Substitutions in a minibinder against a Meloidogyne NADAR domain-containing protein

Target sequence (possibly a single domain of the protein): MIPFYSTTKEYFQFSNFHLVKFNIEGKVYLSTENYYQSSKAEFFNATNEIIAKISNEKPPIAKSLAHQIEINSPLTKIIDWQAVKVNIMKKGLEAKFSQNHELLNLLLLRRIKLLWKPRHQIPSGRWS

Starting minibinder: NEGLSPDEQEEEFIDFVFEMFKDRLMAVAKEFGLDLTDEEAEEIIDGNPEHVGQIIEAVYNPNEETMEVVRELYAELQ

Backbone model:
Amino acid sequence: MIPFYSTTKEYFQFSNFHLVKFNIEGKVYLSTENYYQSSKAEFFNATNEIIAKISNEKPPIAKSLAHQIEINSPLTKIIDWQAVKVNIMKKGLEAKFSQNHELLNLLLLRRIKLLWKPRHQIPSGRWS
Amino acid sequence: NEGLSPDEQEEEFIDFVFEMFKDRLMAVAKEFGLDLTDEEAEEIIDGNPEHVGQIIEAVYNPNEETMEVVRELYAELQ
């Protein structure tokens, strides 16, 4: 699973739907979701016109459009997509955070906060 | 068949981006003569919240001045 969820306004910027520009191979994308879904549409042989539409659409609509393309594709290609989709998402996330240092700063500080708050108490066995 | 809660999904996402950044820190530091172990690189980032912005600057705009913060934090680990 590729996480994109945030429960607070301060961490909404980590969502794949958050609009922040980044560049991959000379093209500007508006969100990780737009990059991922246009890459998905390209994988499923959508026309350049449709790929460009998805890359500029609102993220929820971009997701829906690419899903419709996928489900109308041959099963063997749908299976092949599963093998490559994670690397496409990783490439989008790398570009987003390496090109938006303020977001990277927030994410790294959030991680430190999570490491210092007890989320799992380690059973020590010392109290009996 | 393992489902992740929203909090666990956030942690996985943050860990992925952290690992990507840690790997870049190690690569850049090596170009400046610092062979960081995984554990050292992790501690430099996670142990120094007040320096995170400076560490990011060193990784993405590396030079002798920006890398000095990484060198100092590394020395403190020794």

All structures and outcomes here are computed, with the effect of each sequence change inferred from a predicted complex rather than measured.

1. Val52Ile + Gly53Pro leaves predicted binding as it is in the starting design, the first running best. In the binder's third helix, Ile52 keeps contact with target Asn105 and Leu108 and trades Leu109 for Ile112. Pro53, like the glycine, only grazes target Asn105. The site seems to accommodate a slightly larger branched side chain without rewarding it.

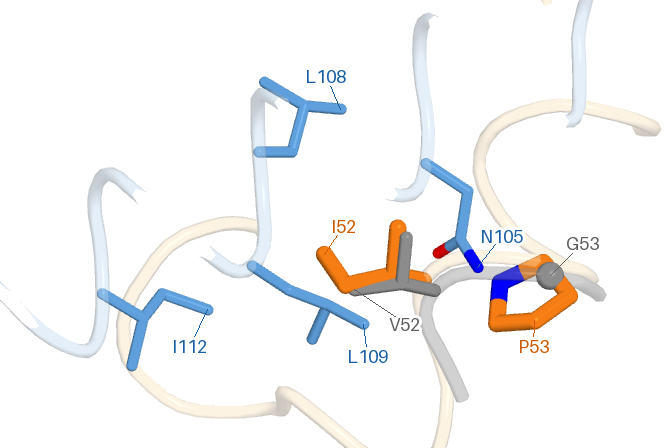
Val52Ile + Gly53Pro beside target Asn105, Leu108, Leu109 and Ile112, with old side chains gray, new ones orange and target residues blue. In every panel, a dashed line is a polar contact in that particular model; a bond that most other predictions lack is treated as absent in the text.

2. For Gln9His + Ile45Lys + Pro49Ala + Ile56Lys, predicted affinity falls sharply, and no reliable binding pose emerges. In the running best, Ile45 and Ile56 both rest on target Leu108, and Pro49 on target Ile112. Two lysines would bring charge onto this greasy surface, a plausible cause, though no substitution is tested alone.

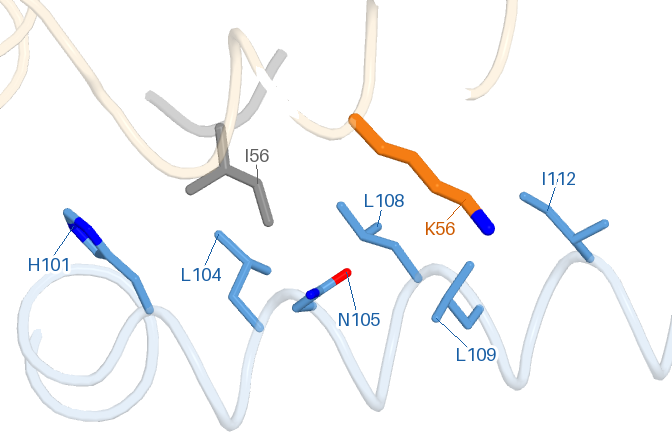
Ile56Lys, overlaid on the earlier design's pose, with target His101, Leu104, Asn105, Leu108, Leu109 and Ile112.

3. The Phe18Tyr + Ile45Thr variant brings no predicted gain or loss. Tyr18, in the first helix, stays against target Arg111 but leaves Leu108, as does Thr45 in the second helix. The salt bridge from binder Glu42 to target Arg111 also goes. These contacts appear dispensable, so both positions can take a hydroxyl group.

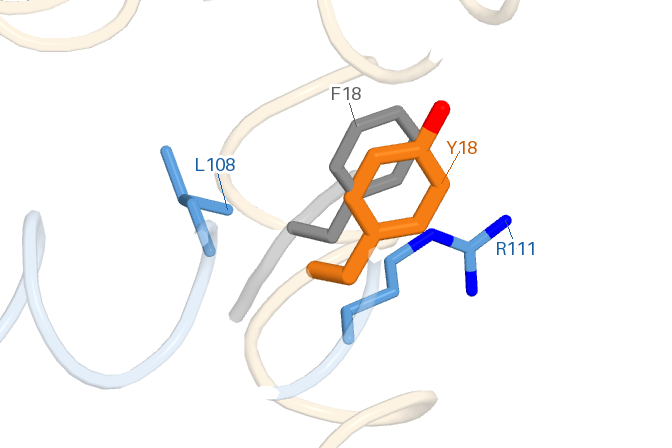
Phe18Tyr with target Leu108 and Arg111.

4. Computed affinity following Glu10Ala + Glu12Asn + Phe13Tyr + Ile56Val turns out about the same, in a shifted pose. Tyr13 retains the ring's contacts with target Phe14, Leu93, Phe97 and Leu107, and adds hydrogen bonds to Lys96 and the Phe14 backbone. Ala10 gives up a salt bridge to target Arg110 and meets Tyr11, Val56 loses target Asn105 and Leu108, and position 12 stays out of contact. Gains and losses may cancel.

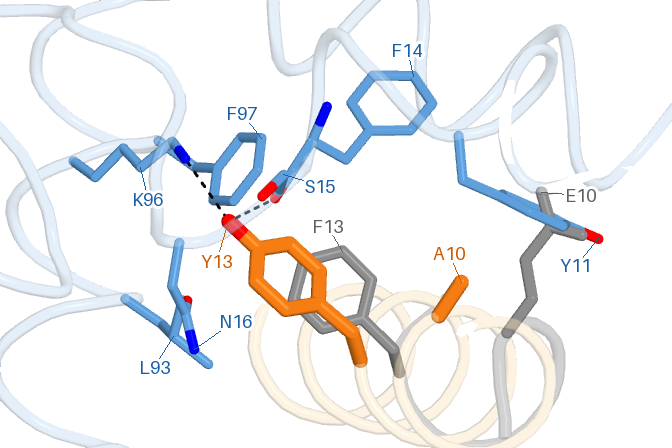
Phe13Tyr + Glu10Ala with target Tyr11, Phe14, Asn16, Leu93, Lys96 and Phe97.

5. Glu10Ala + Glu11Ser + Met20Val + Val52Ala is predicted to make the binder hold less tightly, and the pose moves. Ala52 is too short for the valine's contacts with target Leu108 and Leu109, and only brushes Asn105. Val20 still meets target Glu94, while Ser11 loses just a faint touch on target Leu114. Since Glu10Ala also appears in the neutral variant 4, lost packing at 52 is the likeliest explanation.

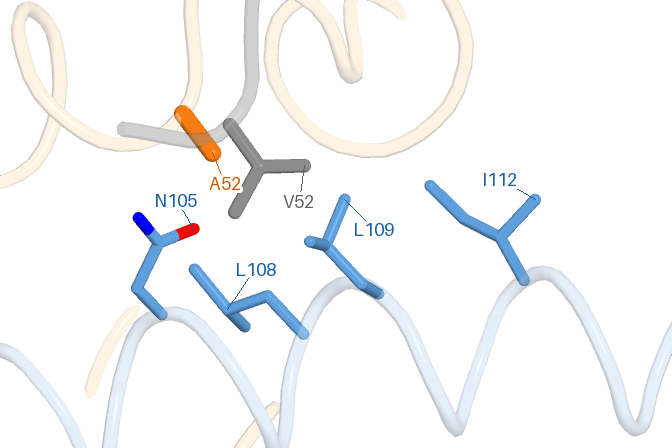
Val52Ala with target Asn105, Leu108, Leu109 and Ile112.

6. With Glu10Ser + Phe21Ile + Glu42Ile + Asp46Phe, predicted affinity stays flat. Three salt bridges disappear, one to target Arg110 and two to Arg111, and Phe46 settles against target Ile112 and Trp116. Ile21 keeps target Leu104 but loses Leu108, and the pose shifts. Either those charge pairs contribute little, as is common for exposed ones, or the new aromatic packing compensates.

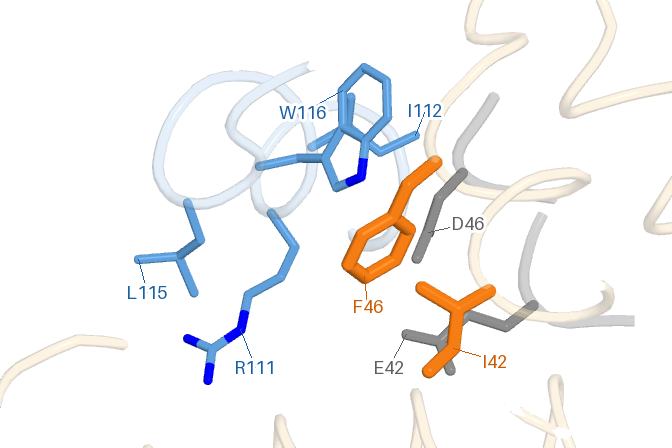
Asp46Phe + Glu42Ile with target Arg111, Ile112, Leu115 and Trp116.

7. The Val52Ile + Ile56Val variant neither gains nor loses in predicted binding. Ile52 adds target Ile112 to the valine's contacts, while Val56, a turn further along, withdraws from target Asn105 and Leu108 but keeps His101 and Leu104. Each substitution has already appeared in a neutral variant, suggesting that these two branched residues are interchangeable here.

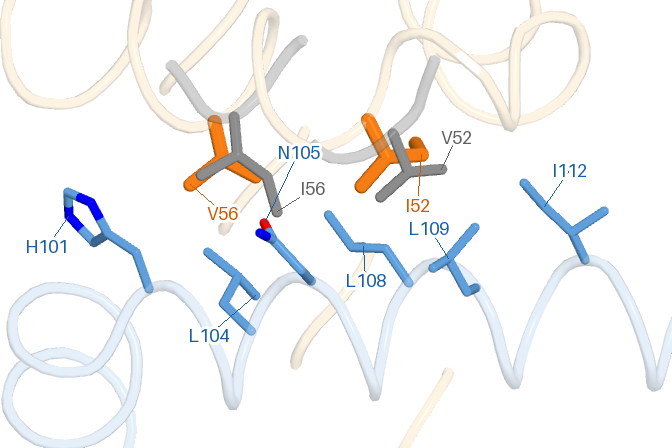
Val52Ile + Ile56Val with target His101, Leu104, Asn105, Leu108, Leu109 and Ile112.

8. Modelled affinity after Phe16Met + Glu42Phe is essentially unchanged. Met16, in the first helix, lies against target Lys90 and Leu93 just as the ring does, so aromaticity seems unnecessary there. Phe42 replaces the salt bridge to target Arg111 with a glancing contact, further evidence that this charge pair is optional.

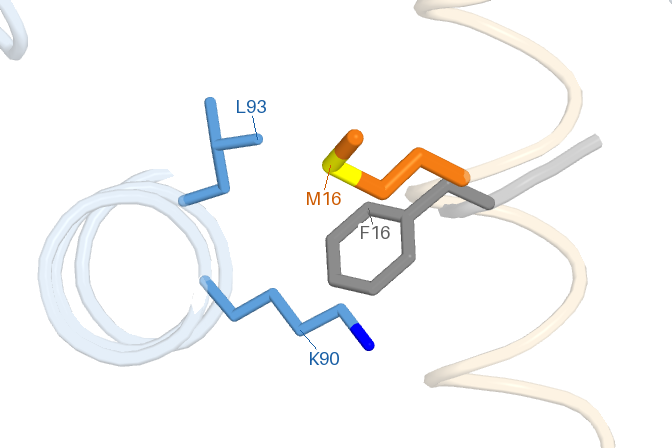
Phe16Met with target Lys90 and Leu93.

9. Phe13Tyr + Phe21Pro is predicted to make the binder grip far less tightly, with no dependable pose. Tyr13 is tolerated in variant 4, which points to Pro21. Proline lacks the backbone hydrogen-bond donor a helix needs, so it may distort the first helix as well as removing the ring that covers target Leu104 and Leu108.

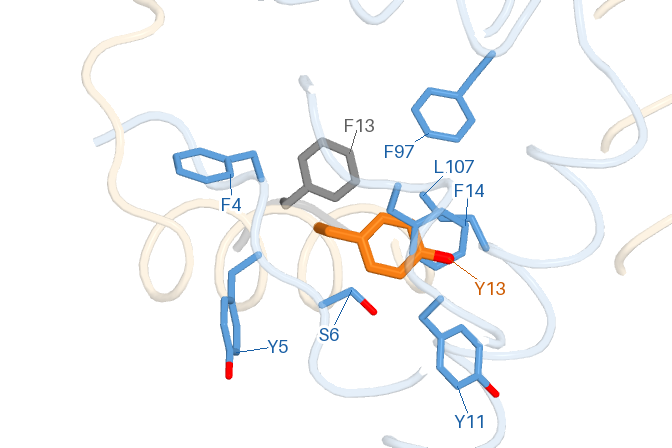
Phe13Tyr, superimposed on the earlier design's pose, with target Phe4, Tyr5, Tyr11, Phe14, Phe97 and Leu107.

10. For Ile14Lys + Phe21Met + Pro49Ser + Val52Glu, expected affinity drops steeply, and the complex cannot be placed with confidence. Lys14 would put a positive charge where isoleucine lies against target Leu107, Arg110 and Arg111, and Glu52 a negative one beside target Leu108 and Leu109. Both look unfavorable, but their effects cannot be separated from losing the rings at 21 and 49.

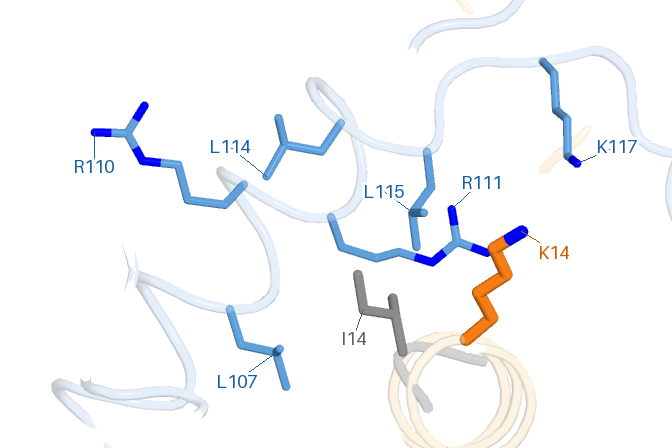
Ile14Lys with target Leu107, Arg110, Arg111, Leu114, Leu115 and Lys117.

11. The Glu10Met + Glu11Tyr variant comes out level in predicted binding. Near the start of the first helix, Met10 exchanges the salt bridge to target Arg110 for contact with target Tyr11. The binder's new tyrosine reaches target Leu114 and Pro123, while binder Ile14 loses target Arg110. Extra nonpolar contact at this edge brings no apparent net benefit.

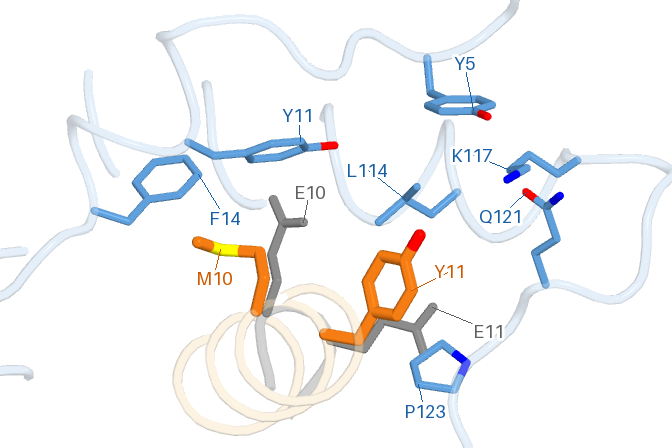
Glu11Tyr + Glu10Met with target Tyr5, Tyr11, Phe14, Leu114 and Pro123.

12. Predicted affinity following Gln9Arg + Phe21Met + Ile56Met + Tyr60His turns out much lower, and the pose changes. Met21 loses target Leu108, Met56 loses His101 and Asn105, and His60 only skims Ser98 and His101, where tyrosine lies against both and Leu104. Arg9 makes no lasting contact. Thinning three neighboring contributions to one target patch at once probably explains the drop.

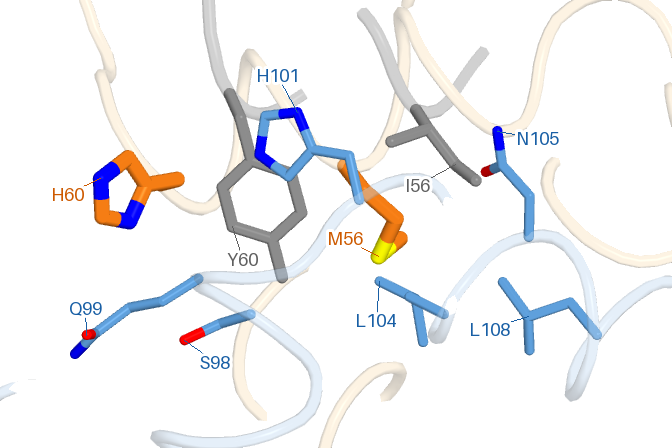
Ile56Met + Tyr60His with target Ser98, His101, Leu104, Asn105 and Leu108.

13. Pro6Ile + Ile56Arg loosens the binder's predicted hold. In the N-terminal loop, Ile6 loses the proline's contact with target Tyr5. Arg56 keeps target His101 and Leu104 and hydrogen-bonds to Asn105, but leaves Leu108. Valine gives up that leucine without penalty, so arginine's length and charge, or the loss of the rigid proline, are better suspects.

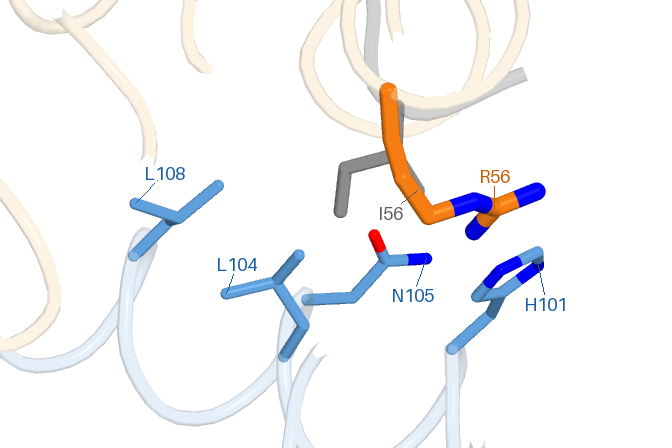
Ile56Arg with target His101, Leu104, Asn105 and Leu108.

14. With Phe13Asp + Phe21Arg, predicted affinity is far down, and no trustworthy pose forms. Both substitutions swap a first-helix aromatic ring for a charge: Phe13 normally sits among target Phe14, Leu93, Phe97 and Leu107, and Phe21 against Leu104 and Leu108. Stripping water from charged groups to bury them in such sites is expected to be costly.

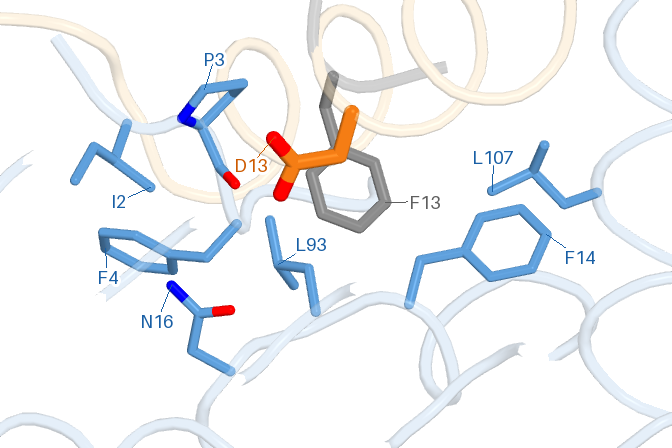
Phe13Asp, overlaid on the earlier design's pose, with target Phe4, Phe14, Asn16, Leu93 and Leu107.

15. The Gln9Asn + Glu10Pro + Phe16Thr + Ile56Asn variant shows no predicted gain or loss. Asn56 leaves target Leu108 but hydrogen-bonds to Asn105 and the His101 backbone, which may be why a small polar residue fits. Pro10 meets target Tyr11, Asn9 remains free, and Thr16 leaves target Leu93 and only grazes Lys90. The binder's loop gains a backbone hydrogen bond from Leu4 to target Asn16, and Pro6 reaches target Phe14 and Ser15.

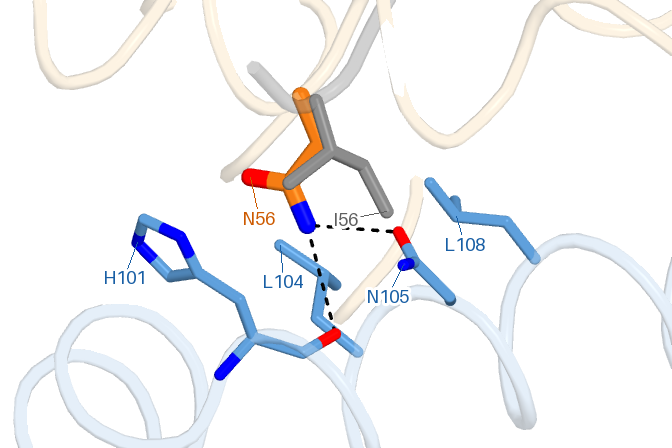
Ile56Asn with target His101, Leu104, Asn105 and Leu108.

16. Computed affinity after Ser5Asp + Leu25Phe + Asp46Asn + Gly53Pro is higher, and this variant becomes the running best. Asn46 gives up the salt bridge to target Arg111, keeps Leu115 and adds Ile112. Asp5 and Pro53 make only faint contacts, and Phe25 none. In the shifted pose, binder Glu2 hydrogen-bonds to target Tyr36 and binder Leu4 meets target Met89. Better seating of the loop may be responsible, but no single substitution can be credited.

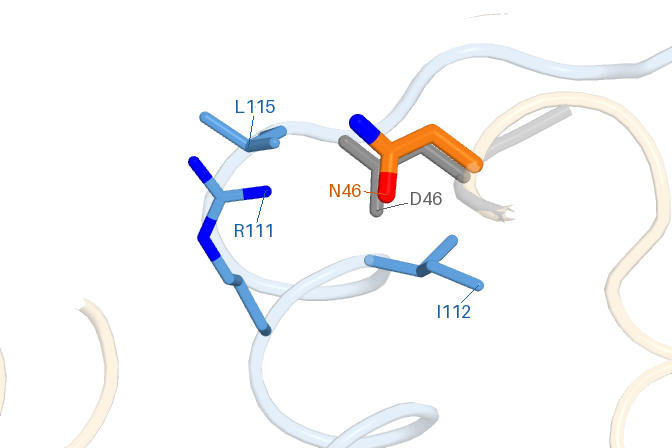
Asp46Asn with target Arg111, Ile112 and Leu115, the old binder superimposed on the new pose.

17. Glu11Ile + Ile56Leu is predicted to make the binder stick less tightly than the new running best. Ile11, like the glutamate, hardly reaches target Leu114, while Leu56 keeps target His101, Leu104 and Asn105 but loses Leu108. The pose moves, and the loop lets go of target Tyr36 and Met89. That may matter more than the local loss, which valine and asparagine at 56 also incur.

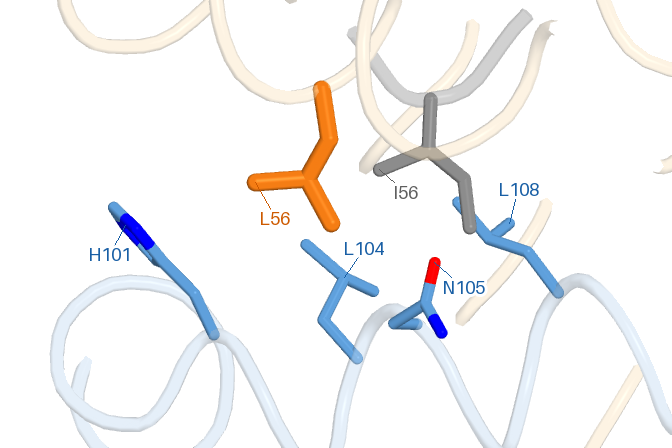
Ile56Leu with target His101, Leu104, Asn105 and Leu108.

18. For Asn1Ser + Phe16Thr, predicted affinity goes up, and both substitutions join the running best. Ser1 grazes target Lys85 as before, and Thr16 keeps target Lys90 but releases Leu93. Binder Glu2 loses target Tyr36, while Leu4 gains the backbone hydrogen bond to target Asn16. That bond also accompanies Thr16 in variant 15, so the smaller side chain may make room for the loop, although that variant shows no net gain.

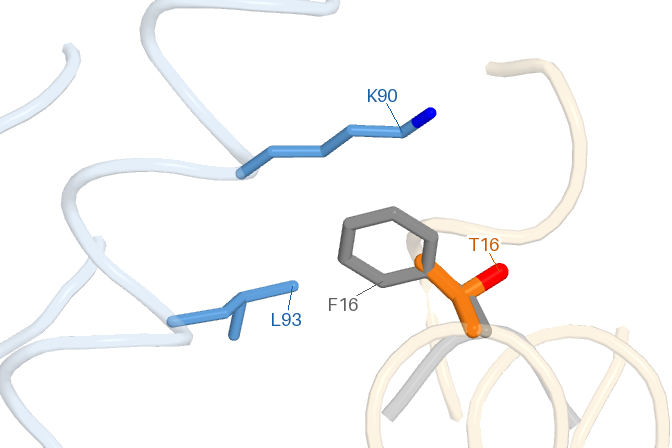
Phe16Thr with target Lys90 and Leu93.

19. The Glu2Ile + Glu10Met + Ile14Trp + Ile56Leu variant is predicted to bind worse and is dropped. Trp14 adds target Tyr11 and Leu114 to the isoleucine's contacts, but Met10 loses the Arg110 salt bridge, Leu56 again leaves Leu108, and Ile2 touches nothing steadily. The pose shifts, pulling binder Leu4 off target Asn16 and Met89. Tryptophan's bulk may displace the loop, though Leu56 accompanies a similar shift in variant 17.

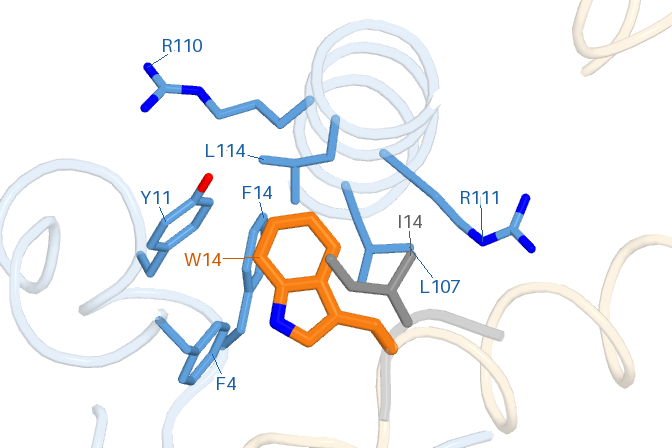
Ile14Trp with target Tyr11, Phe14, Leu107, Arg110, Arg111 and Leu114.

The best design overall is variant 18, carrying Asn1Ser + Ser5Asp + Phe16Thr + Leu25Phe + Asp46Asn + Gly53Pro. It is predicted to bind far better than the starting design, with a confidently modelled interface.

Final sequence: SEGLDPDEQEEEFIDTVFEMFKDRFMAVAKEFGLDLTDEEAEEIINGNPEHVPQIIEAVYNPNEETMEVVRELYAELQ

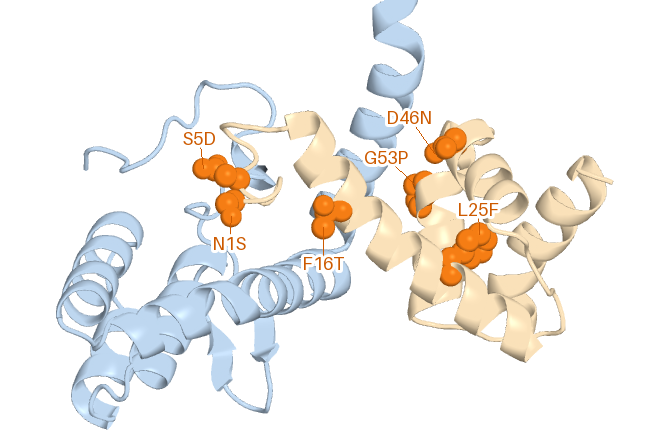
The whole final complex, with the target pale blue, the binder pale orange and side chains that differ from the start as orange spheres.

The predictions favor a binder that covers the target's nonpolar helical surface from Leu93 to Leu109. On the binder's first helix, that means an aromatic ring at 13 against target Phe14, Leu93 and Phe97, isoleucine at 14 and valine at 17 against Leu107, and phenylalanine at 21 over Leu104 and Leu108, with isoleucine tolerated there. On the third helix, they favor valine or isoleucine at 52, isoleucine at 56, where valine and asparagine also pass, and tyrosine at 60 beside target Ser98 and His101.

Both predicted gains coincide with new contacts from the N-terminal loop, so they favor keeping binder Leu4 against target Met89 and Asn16, with a small threonine at 16. Salt bridges from binder positions 10, 42 and 46 appear negotiable. With the caution that every variant combines substitutions, the predictions argue against charges at 13, 14, 21, 52 and 56, proline at 21, alanine at 52, methionine at 21 or 56, leucine at 56, and added bulk that may unseat the loop.